The starting design is a 119-residue nanobody that sits with all three CDRs and a little framework against the strands and an adjoining loop of its target, a DUF2835 domain-containing protein from a Gammaproteobacteria bacterium. All structures and effects on binding described here are computed predictions, not laboratory measurements.

Target sequence: MANKTYIFALDIDAEAYRRLYAGQVKDVLARATNGQNVRFPASALRCFVSHDGVQGVFEIEVSDDNRLLELRRKNHL

Starting nanobody: EVQLVESGGGVVQPGGSLRLSCAASGSIFSRSHLAWYRQAPGKQRELVALITTRGSILSADSVKGRFTISRVNAKDTVYLQMNSLRPEDTALYYCYMELADYISPNDYWGQGTLVTVSS

Modelled complex:
């Protein structure tokens, strides 16, 4: 079984992140560079939150059955 | 209605340079991530470069050091400076804009501008 990775950009200001984290849905819906939508819990971004919110380019790795394995910042390529 | 209009494509010799421009209509450019994609005949569309709302850049390995994406929010315009062009860069280049809204997807595509690199 092969893990899947998706790359996407975020610019979520701190107020918007708080609303996503506290909201009924609590999910982020991001558009990956390959055109697919990726939905994941806002809590997965917790370690990336700063006074500016969450911003930059990220890579998410999921299992073949779409379990979140890792979310990491992709700052340089 | 949001529209993206590319320009700057053309025919150029190997080693030459081109600058692509993409002008956006509508009021969402500054809140959007911008990118250039390309599609060569018989190939899938691929990301060339992306620039975020705040200026972070991701580029394909095949174009690093040769292509530079930039944006000027005051002009609602994103650019792709293409240097050291090679025949394999021949493709239809598309402007792409994605509103930074993480509740529902909002993306927009231009019609493309053709870049031909031939001797």
């Amino acid at each position: 079984m092969a893990n899947k990775t998706y790359i996407f950009a975020l610019d979520i200001d701190a107020e918007a992140y708080r609303r996503l984290y506290a909201g009924q849905v609590k999910d982020v819906l991001a558009r990956a560079t390959n055109g697919q939508n990726v939905r994941f819990p806002a809590s997965a971004l917790r370690c990336f939150v700063s006074h500016d919110g969450v911003q930059g380019v990220f890579e998410i790795e999921v299992s073949d059955d779409n379990r979140l394995l890792e979310l990491r910042r992709k700052n340089h390529l | 209605e949001v529209q993206l209009v590319e320009s700057g494509g053309g025919v150029v010799q190997p080693g030459g340079s081109l600058r692509l421009s993409c002008a956006a209509s509508g009021s969402i450019f500054s809140r959007s991530h911008l990118a250039w994609y390309r599609q060569a005949p018989g190939k899938q569309r691929e990301l060339v470069a992306l620039i975020t709302t705040r200026g972070s850049i991701l580029s394909a390995d095949s174009v690093k050091g040769r292509f530079t994406i930039s944006r000027v929010n005051a002009k609602d315009t994103v650019y792709l400076q293409m240097n050291s062009l090679r025949p394999e860069d021949t493709a239809l280049y598309y402007c792409y804009m994605e509103l930074a809204d993480y509740i529902s997807p909002n993306d927009y595509w231009g019609q493309g501008t053709l870049v031909t690199v031939s001797s």

In CDR1, His33 lies against target Ala9 and Leu10. In CDR2, Thr53 hydrogen-bonds to target Asp11, and Arg54 forms a salt bridge with it. CDR3 lays Tyr102 across target Leu10, Asp11, Ile12 and Val28, with a main-chain hydrogen bond to target Leu29, while its Glu98 and Asp107 meet target Arg31. Framework Tyr37 and Leu47 hold target Thr33. Each trial mutates the best design so far, the parent.

Trial 1, S59Q/Y102A, gains predicted binding strength over the parent. Ala102 gives up most of the tyrosine's contacts but keeps target Ile12 and the backbone bond to target Leu29, and binder Ile103 now reaches target Leu20. Gln59 only grazes the target, as the serine did, so a better-seated CDR3 is the likelier explanation. Both mutations are carried forward.

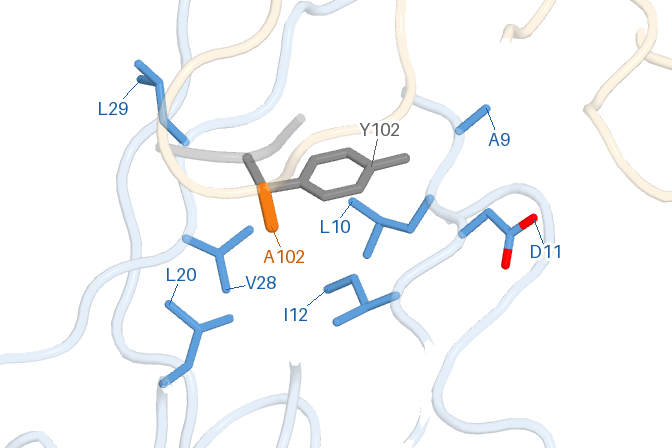
Y102A, with the old side chain gray, the new one orange and target residues, including Ile12, Leu20 and Leu29, blue. These views use one predicted model apiece and draw its polar contacts as dashes; the discussion ignores those that don't recur across predictions.

Trial 2 tests T53H/L58M and gives a large loss in predicted affinity. The variant cannot be placed reliably. In the parent, Thr53 hydrogen-bonds to target Asp11 and Leu58 rests on target Val57; a bulky histidine may be unable to reproduce that bond, though the methionine could also contribute.

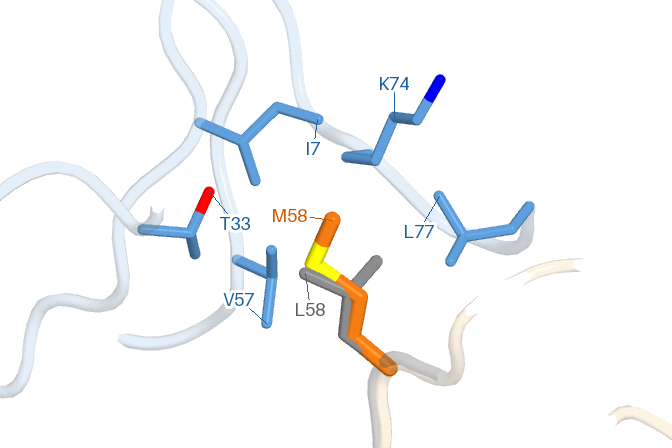
L58M, laid onto the parent's pose, near target Ile7, Val57 and Lys74.

In trial 3, the E98P/D107Y variant is expected to associate far less readily than the parent. No dependable complex emerges. Both acidic side chains beside target Arg31 are gone, including its salt-bridge partner, and proline may also distort the base of CDR3.

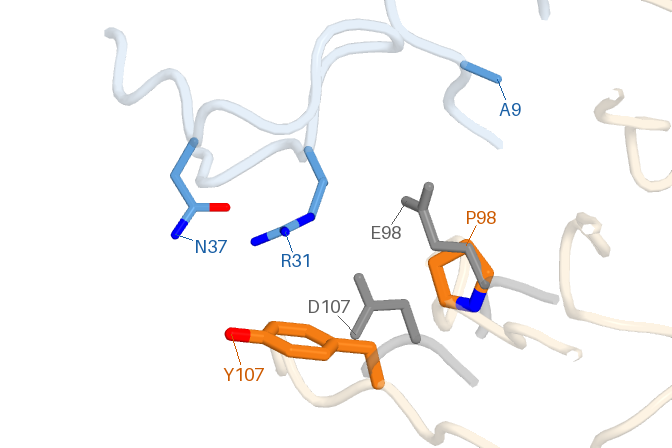
E98P/D107Y with target Ala9, Arg31 and Asn37.

In trial 4, T52D/A102Y renders the modelled binder much less sticky, with no settled orientation. The tyrosine was accommodated in the starting design, so suspicion falls on Asp52, which would put a charge where threonine brushes the nonpolar target Ala9 and Val57.

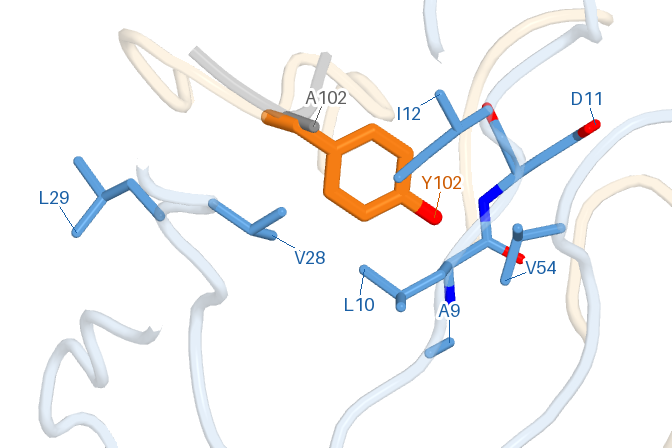
A102Y, superimposed on the parent's pose, among target Leu10, Asp11, Ile12, Val28 and Leu29.

Trial 5, Y96W/I103P, is a weaker binder than the parent by the model's reckoning. Trp96 stays as marginal to target Arg31 as the tyrosine was, while Pro103 loses the isoleucine's contact with target Leu20. Binder Pro105 picks up target Arg31, but packing by His33, Thr53 and Arg54 along target Leu10 and Asp11 falls away, suggesting a shift that spreads beyond CDR3.

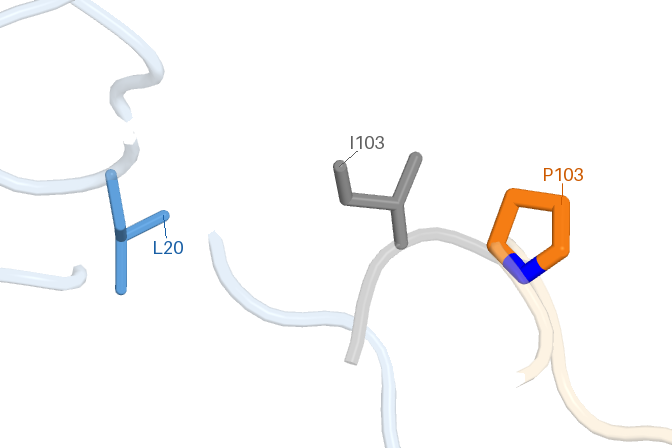
I103P beside target Leu20.

In trial 6, L58V/Y96H/A102S loses a great deal of predicted strength, and its binding geometry is uncertain. Valine shortens the side chain that reaches target Val57, histidine changes a ring near target Arg31, and serine brings a hydroxyl toward hydrophobic target Ile12. Any of these could be responsible.

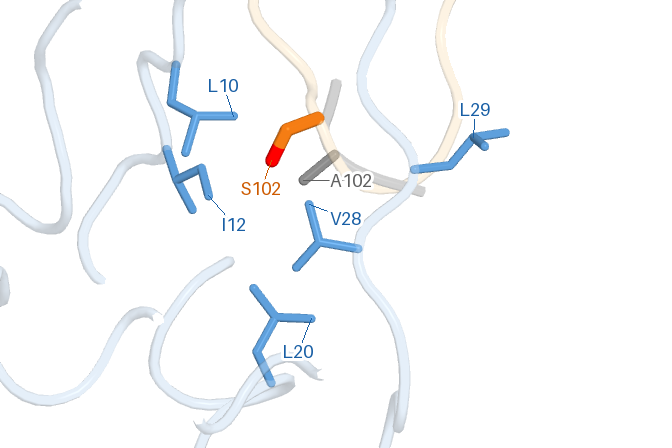
A102S with target Ile12, Leu20, Val28 and Leu29.

Trial 7, L58F/E98L/A102P, brings a gain in computed affinity. Phe58 extends from target Val57 to Ile7 and Lys74. Leu98 still lies against target Arg31, so that contact needs no acid. Pro102 keeps target Ile12 and the backbone bond to Leu29 while adding Leu20, and binder Pro105 gains a backbone hydrogen bond to target Arg31. Proline at 102 plausibly offers compact nonpolar surface and a stiffer loop, but the credit cannot be divided. This variant becomes the parent.

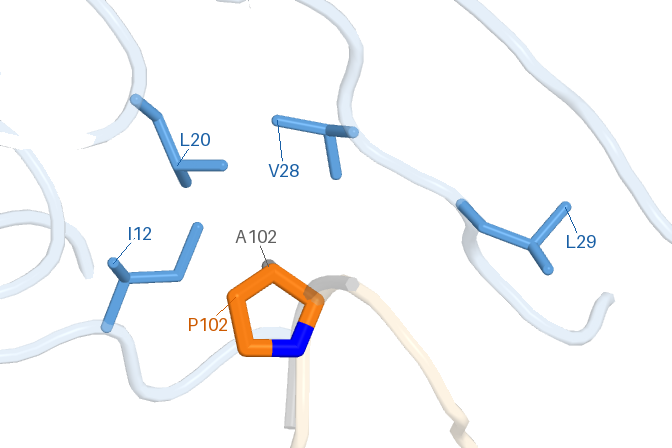
A102P among target Ile12, Leu20, Val28 and Leu29.

In trial 8, L50I/D107R is predicted to associate much less readily. Ile50 remains in only light contact, whereas Arg107 replaces the salt bridge with a positive charge right against target Arg31. Binder Pro102 and Ile103 lose target Ile12 and Leu20 respectively, and new contacts with target Asp11 and Asn75 do not compensate. Repulsion unseating CDR3 is the natural inference.

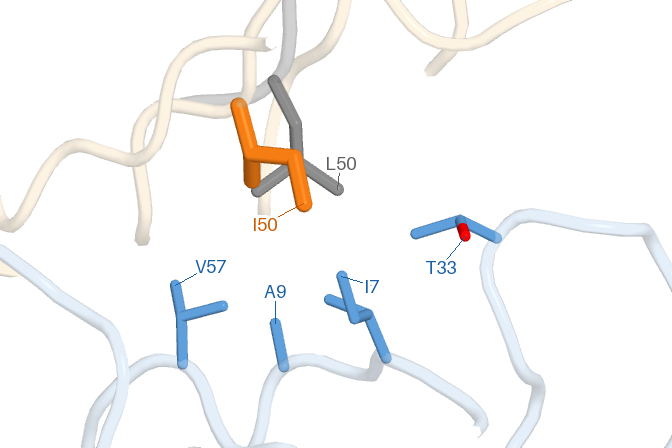
L50I near target Ile7, Ala9, Thr33 and Val57.

In trial 9, F58Q/P105V makes the binder stickier in the prediction. Gln58 keeps target Ile7 and Val57 but lets go of Lys74. Val105 nestles against both target Leu29 and Arg31, exchanging the proline's backbone bond to the arginine for packing, which may suit a branched nonpolar side chain. Although binder Ile103 slips off target Leu20, both mutations are kept.

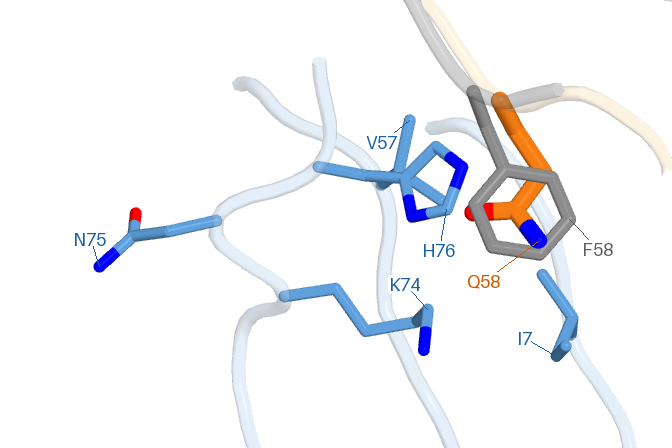
F58Q beside target Ile7, Val57 and Lys74.

Trial 10, L50P/I57V, is modelled as a far weaker binder, without a convincing docked position. In the parent, Leu50 only skims target Ala9 and Thr33, and Ile57 makes no consistent contact, so the contacts do not explain it. Proline may disrupt the nanobody strand leading into CDR2.

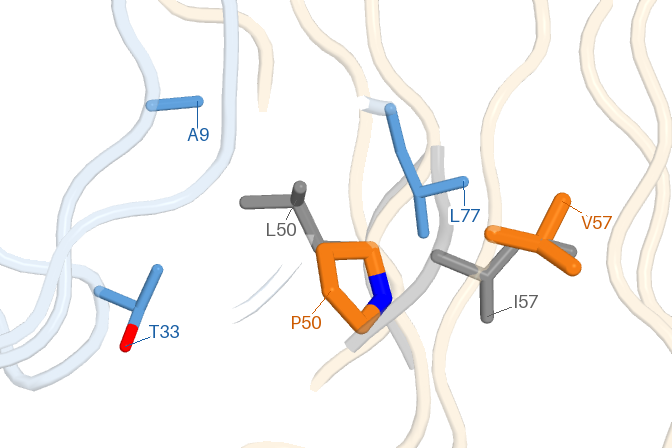
L50P/I57V with target Ala9, Thr33 and Leu77.

In trial 11, T52S/S56A/P102D loses predicted strength sharply and cannot be positioned with confidence. Binder Thr52 and Ser56 are peripheral, but Pro102 sits against target Ile12 and Leu20. Burying a carboxylate in that greasy patch would be costly, making aspartate the leading suspect.

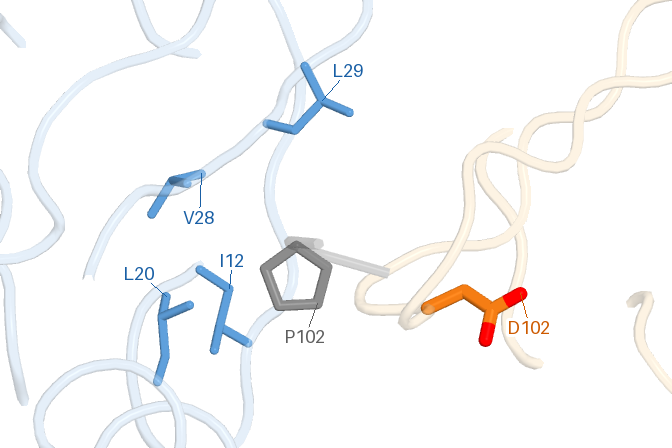
P102D, laid onto the parent's pose, among target Ile12, Leu20, Val28 and Leu29.

Trial 12, A100P/S104N, shows a loss in predicted affinity. Asn104, like the serine, hardly meets target Leu29. Pro100 moves into closer contact with target Asp11, but binder Thr53 and Arg54 stop packing against that same residue. CDR3 seems to gain its contact at the expense of CDR2.

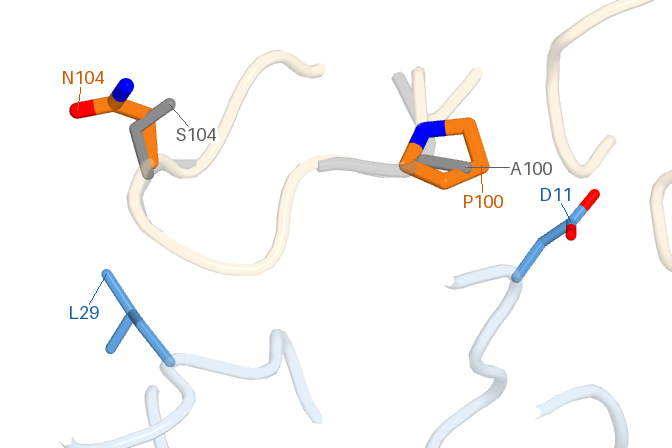
A100P/S104N with target Asp11 and Leu29.

In trial 13, R54Y/V105M/D107E is expected to associate far less readily, and no trustworthy arrangement is found. The mutations remove the charge paired with target Asp11, lengthen the side chain on target Leu29, and extend the acid facing target Arg31. Glutamate preserves the charge but perhaps not the geometry; its effect is not isolated here.

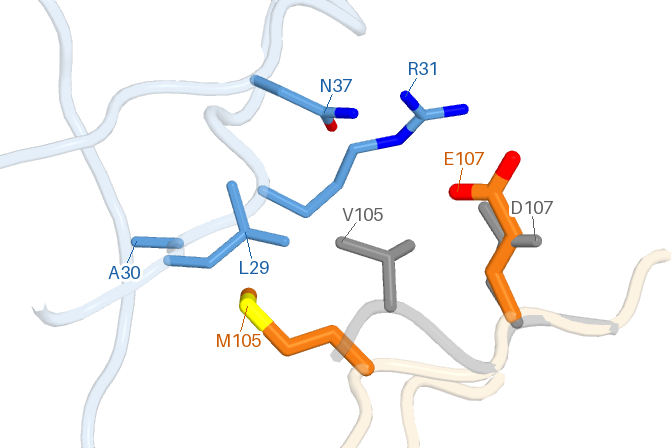
V105M/D107E, superimposed on the parent's pose, near target Leu29, Ala30, Arg31 and Asn37.

In trial 14, Q58F/Q59S leaves the modelled binder about as sticky as the parent, which stays. Phe58 regains target Lys74, binder Leu50 closes on target Ala9, and neither residue at 59 holds a lasting contact. Phenylalanine and glutamine look interchangeable at 58, hinting that Val105 drove the gain in trial 9, though the change at 59 clouds the comparison.

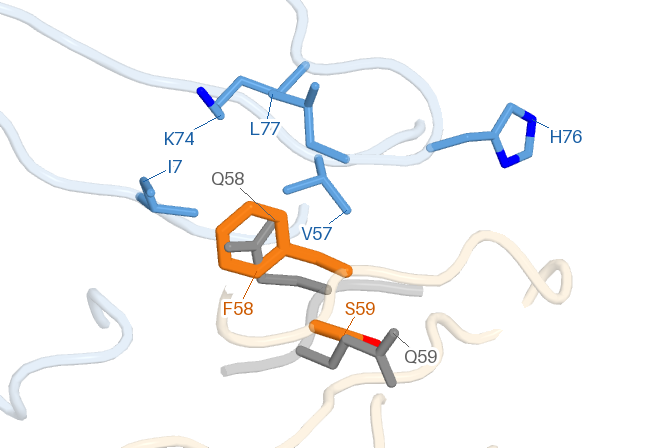
Q58F/Q59S near target Ile7, Val57, Lys74 and Leu77.

Trial 15, P102L/S104G, is a much weaker binder by the model's reckoning, with its placement unresolved. Leucine is chemically compatible with target Ile12 and Leu20, but may fit them less well than the compact proline. Both mutations also free the backbone, which could loosen CDR3 and its bond to target Leu29.

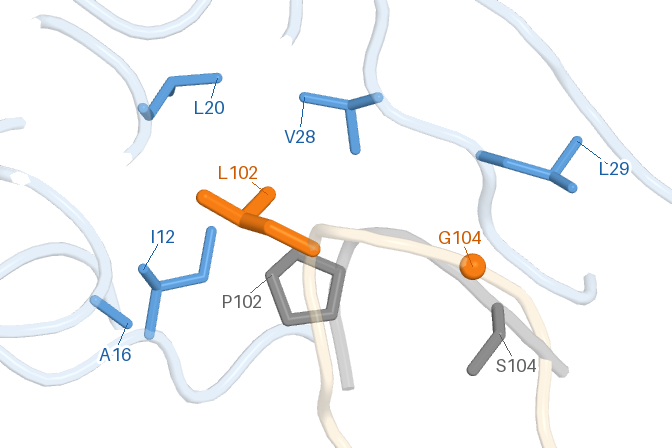
P102L/S104G with target Ile12, Leu20, Val28 and Leu29.

In trial 16, R54S/I57W roughly keeps the parent's predicted strength and is not adopted. Ser54 abandons target Gln55 and the salt bridge to target Asp11, and Trp57 finds no stable partner. Binder Leu47 and Leu50 now touch target Leu77, while Gln58 trades target Ile7 for a hydrogen bond to the backbone of target Lys74. Either the salt bridge is worth little or these new contacts offset its loss.

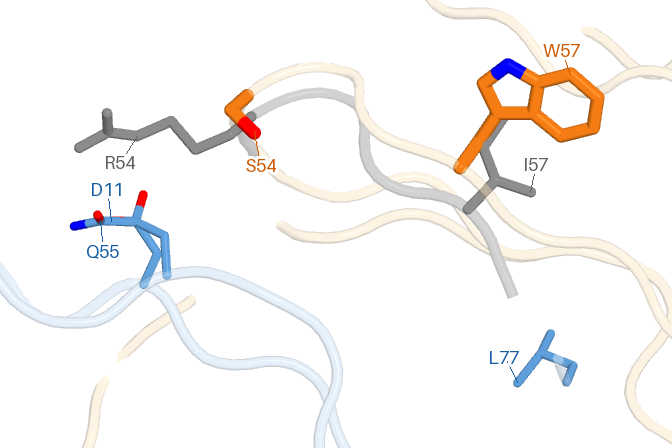
R54S/I57W with target Asp11, Gln55 and Leu77.

Trial 17, R54N/L98K, gives a large drop in computed affinity and no well-defined complex. Since Arg54 could be spared in trial 16, the likelier cause is Lys98, which puts a positive charge where leucine lay against target Arg31. An effect of the asparagine cannot be excluded.

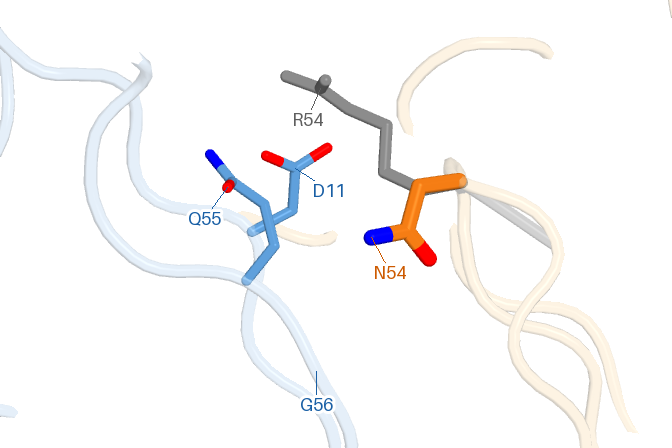
R54N, laid onto the parent's pose, near target Asp11, Gln55 and Gly56.

In trial 18, T52I/Y96T is predicted to associate far less readily, with no reliable binding mode. Both original residues touch the target only lightly, so the contacts offer little explanation. Isoleucine may crowd the space beside target Ala9 and Val57, or losing the tyrosine may weaken the support under CDR3.

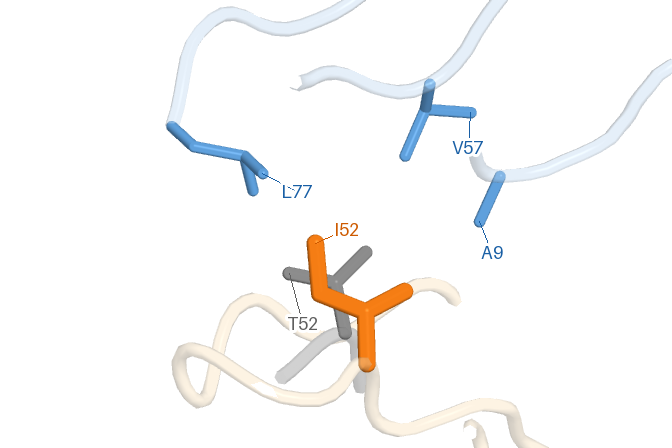
T52I near target Ala9, Val57 and Leu77.

The best design is therefore the one from trial 9. It carries L58Q/S59Q/E98L/Y102P/P105V relative to the start, is predicted to bind far better, and has a confidently modelled interface.

Final nanobody: EVQLVESGGGVVQPGGSLRLSCAASGSIFSRSHLAWYRQAPGKQRELVALITTRGSIQQADSVKGRFTISRVNAKDTVYLQMNSLRPEDTALYYCYMLLADPISVNDYWGQGTLVTVSS

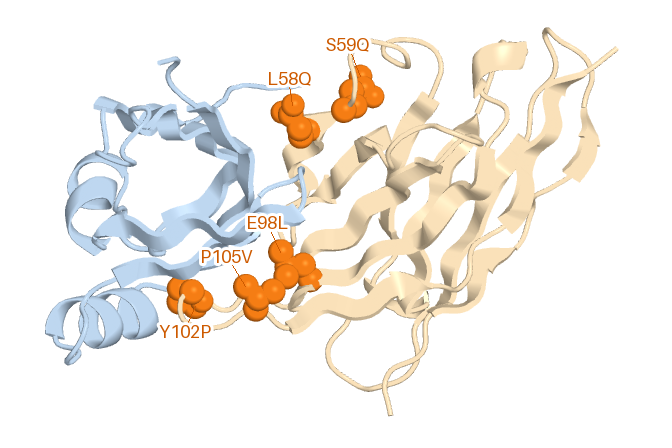
The whole final complex, with the target pale blue, the binder pale orange and side chains that differ from the start as orange spheres.

The predictions favor a CDR3 that meets this target with compact nonpolar side chains. Proline at 102 covers target Ile12 and Leu20 while its backbone bonds to target Leu29, and Val105 and Leu98 flank target Arg31, which Asp107 secures with a salt bridge. Every variant that changes Asp107 fares much worse, although each carries other mutations too.

Elsewhere, the favored design keeps His33 on target Ala9 and Leu10, the small hydroxyl-bearing Thr53 on target Asp11, and framework Tyr37 and Leu47 on target Thr33. Position 58 appears to need enough reach for target Ile7 and Val57, which glutamine and phenylalanine both provide. Arg54 pairs with target Asp11 but can be replaced in at least one setting, and position 59 seems to matter little.

Because mutations always come in combination here, the warnings are inferences. The predictions disfavor positive charge at 98 or 107, polar or bulky side chains at 102, replacing Thr52, and proline at 50, 98, 100 or 103. They also argue for leaving Tyr96 alone: a residue that scarcely meets the target may still hold the binding loops in shape.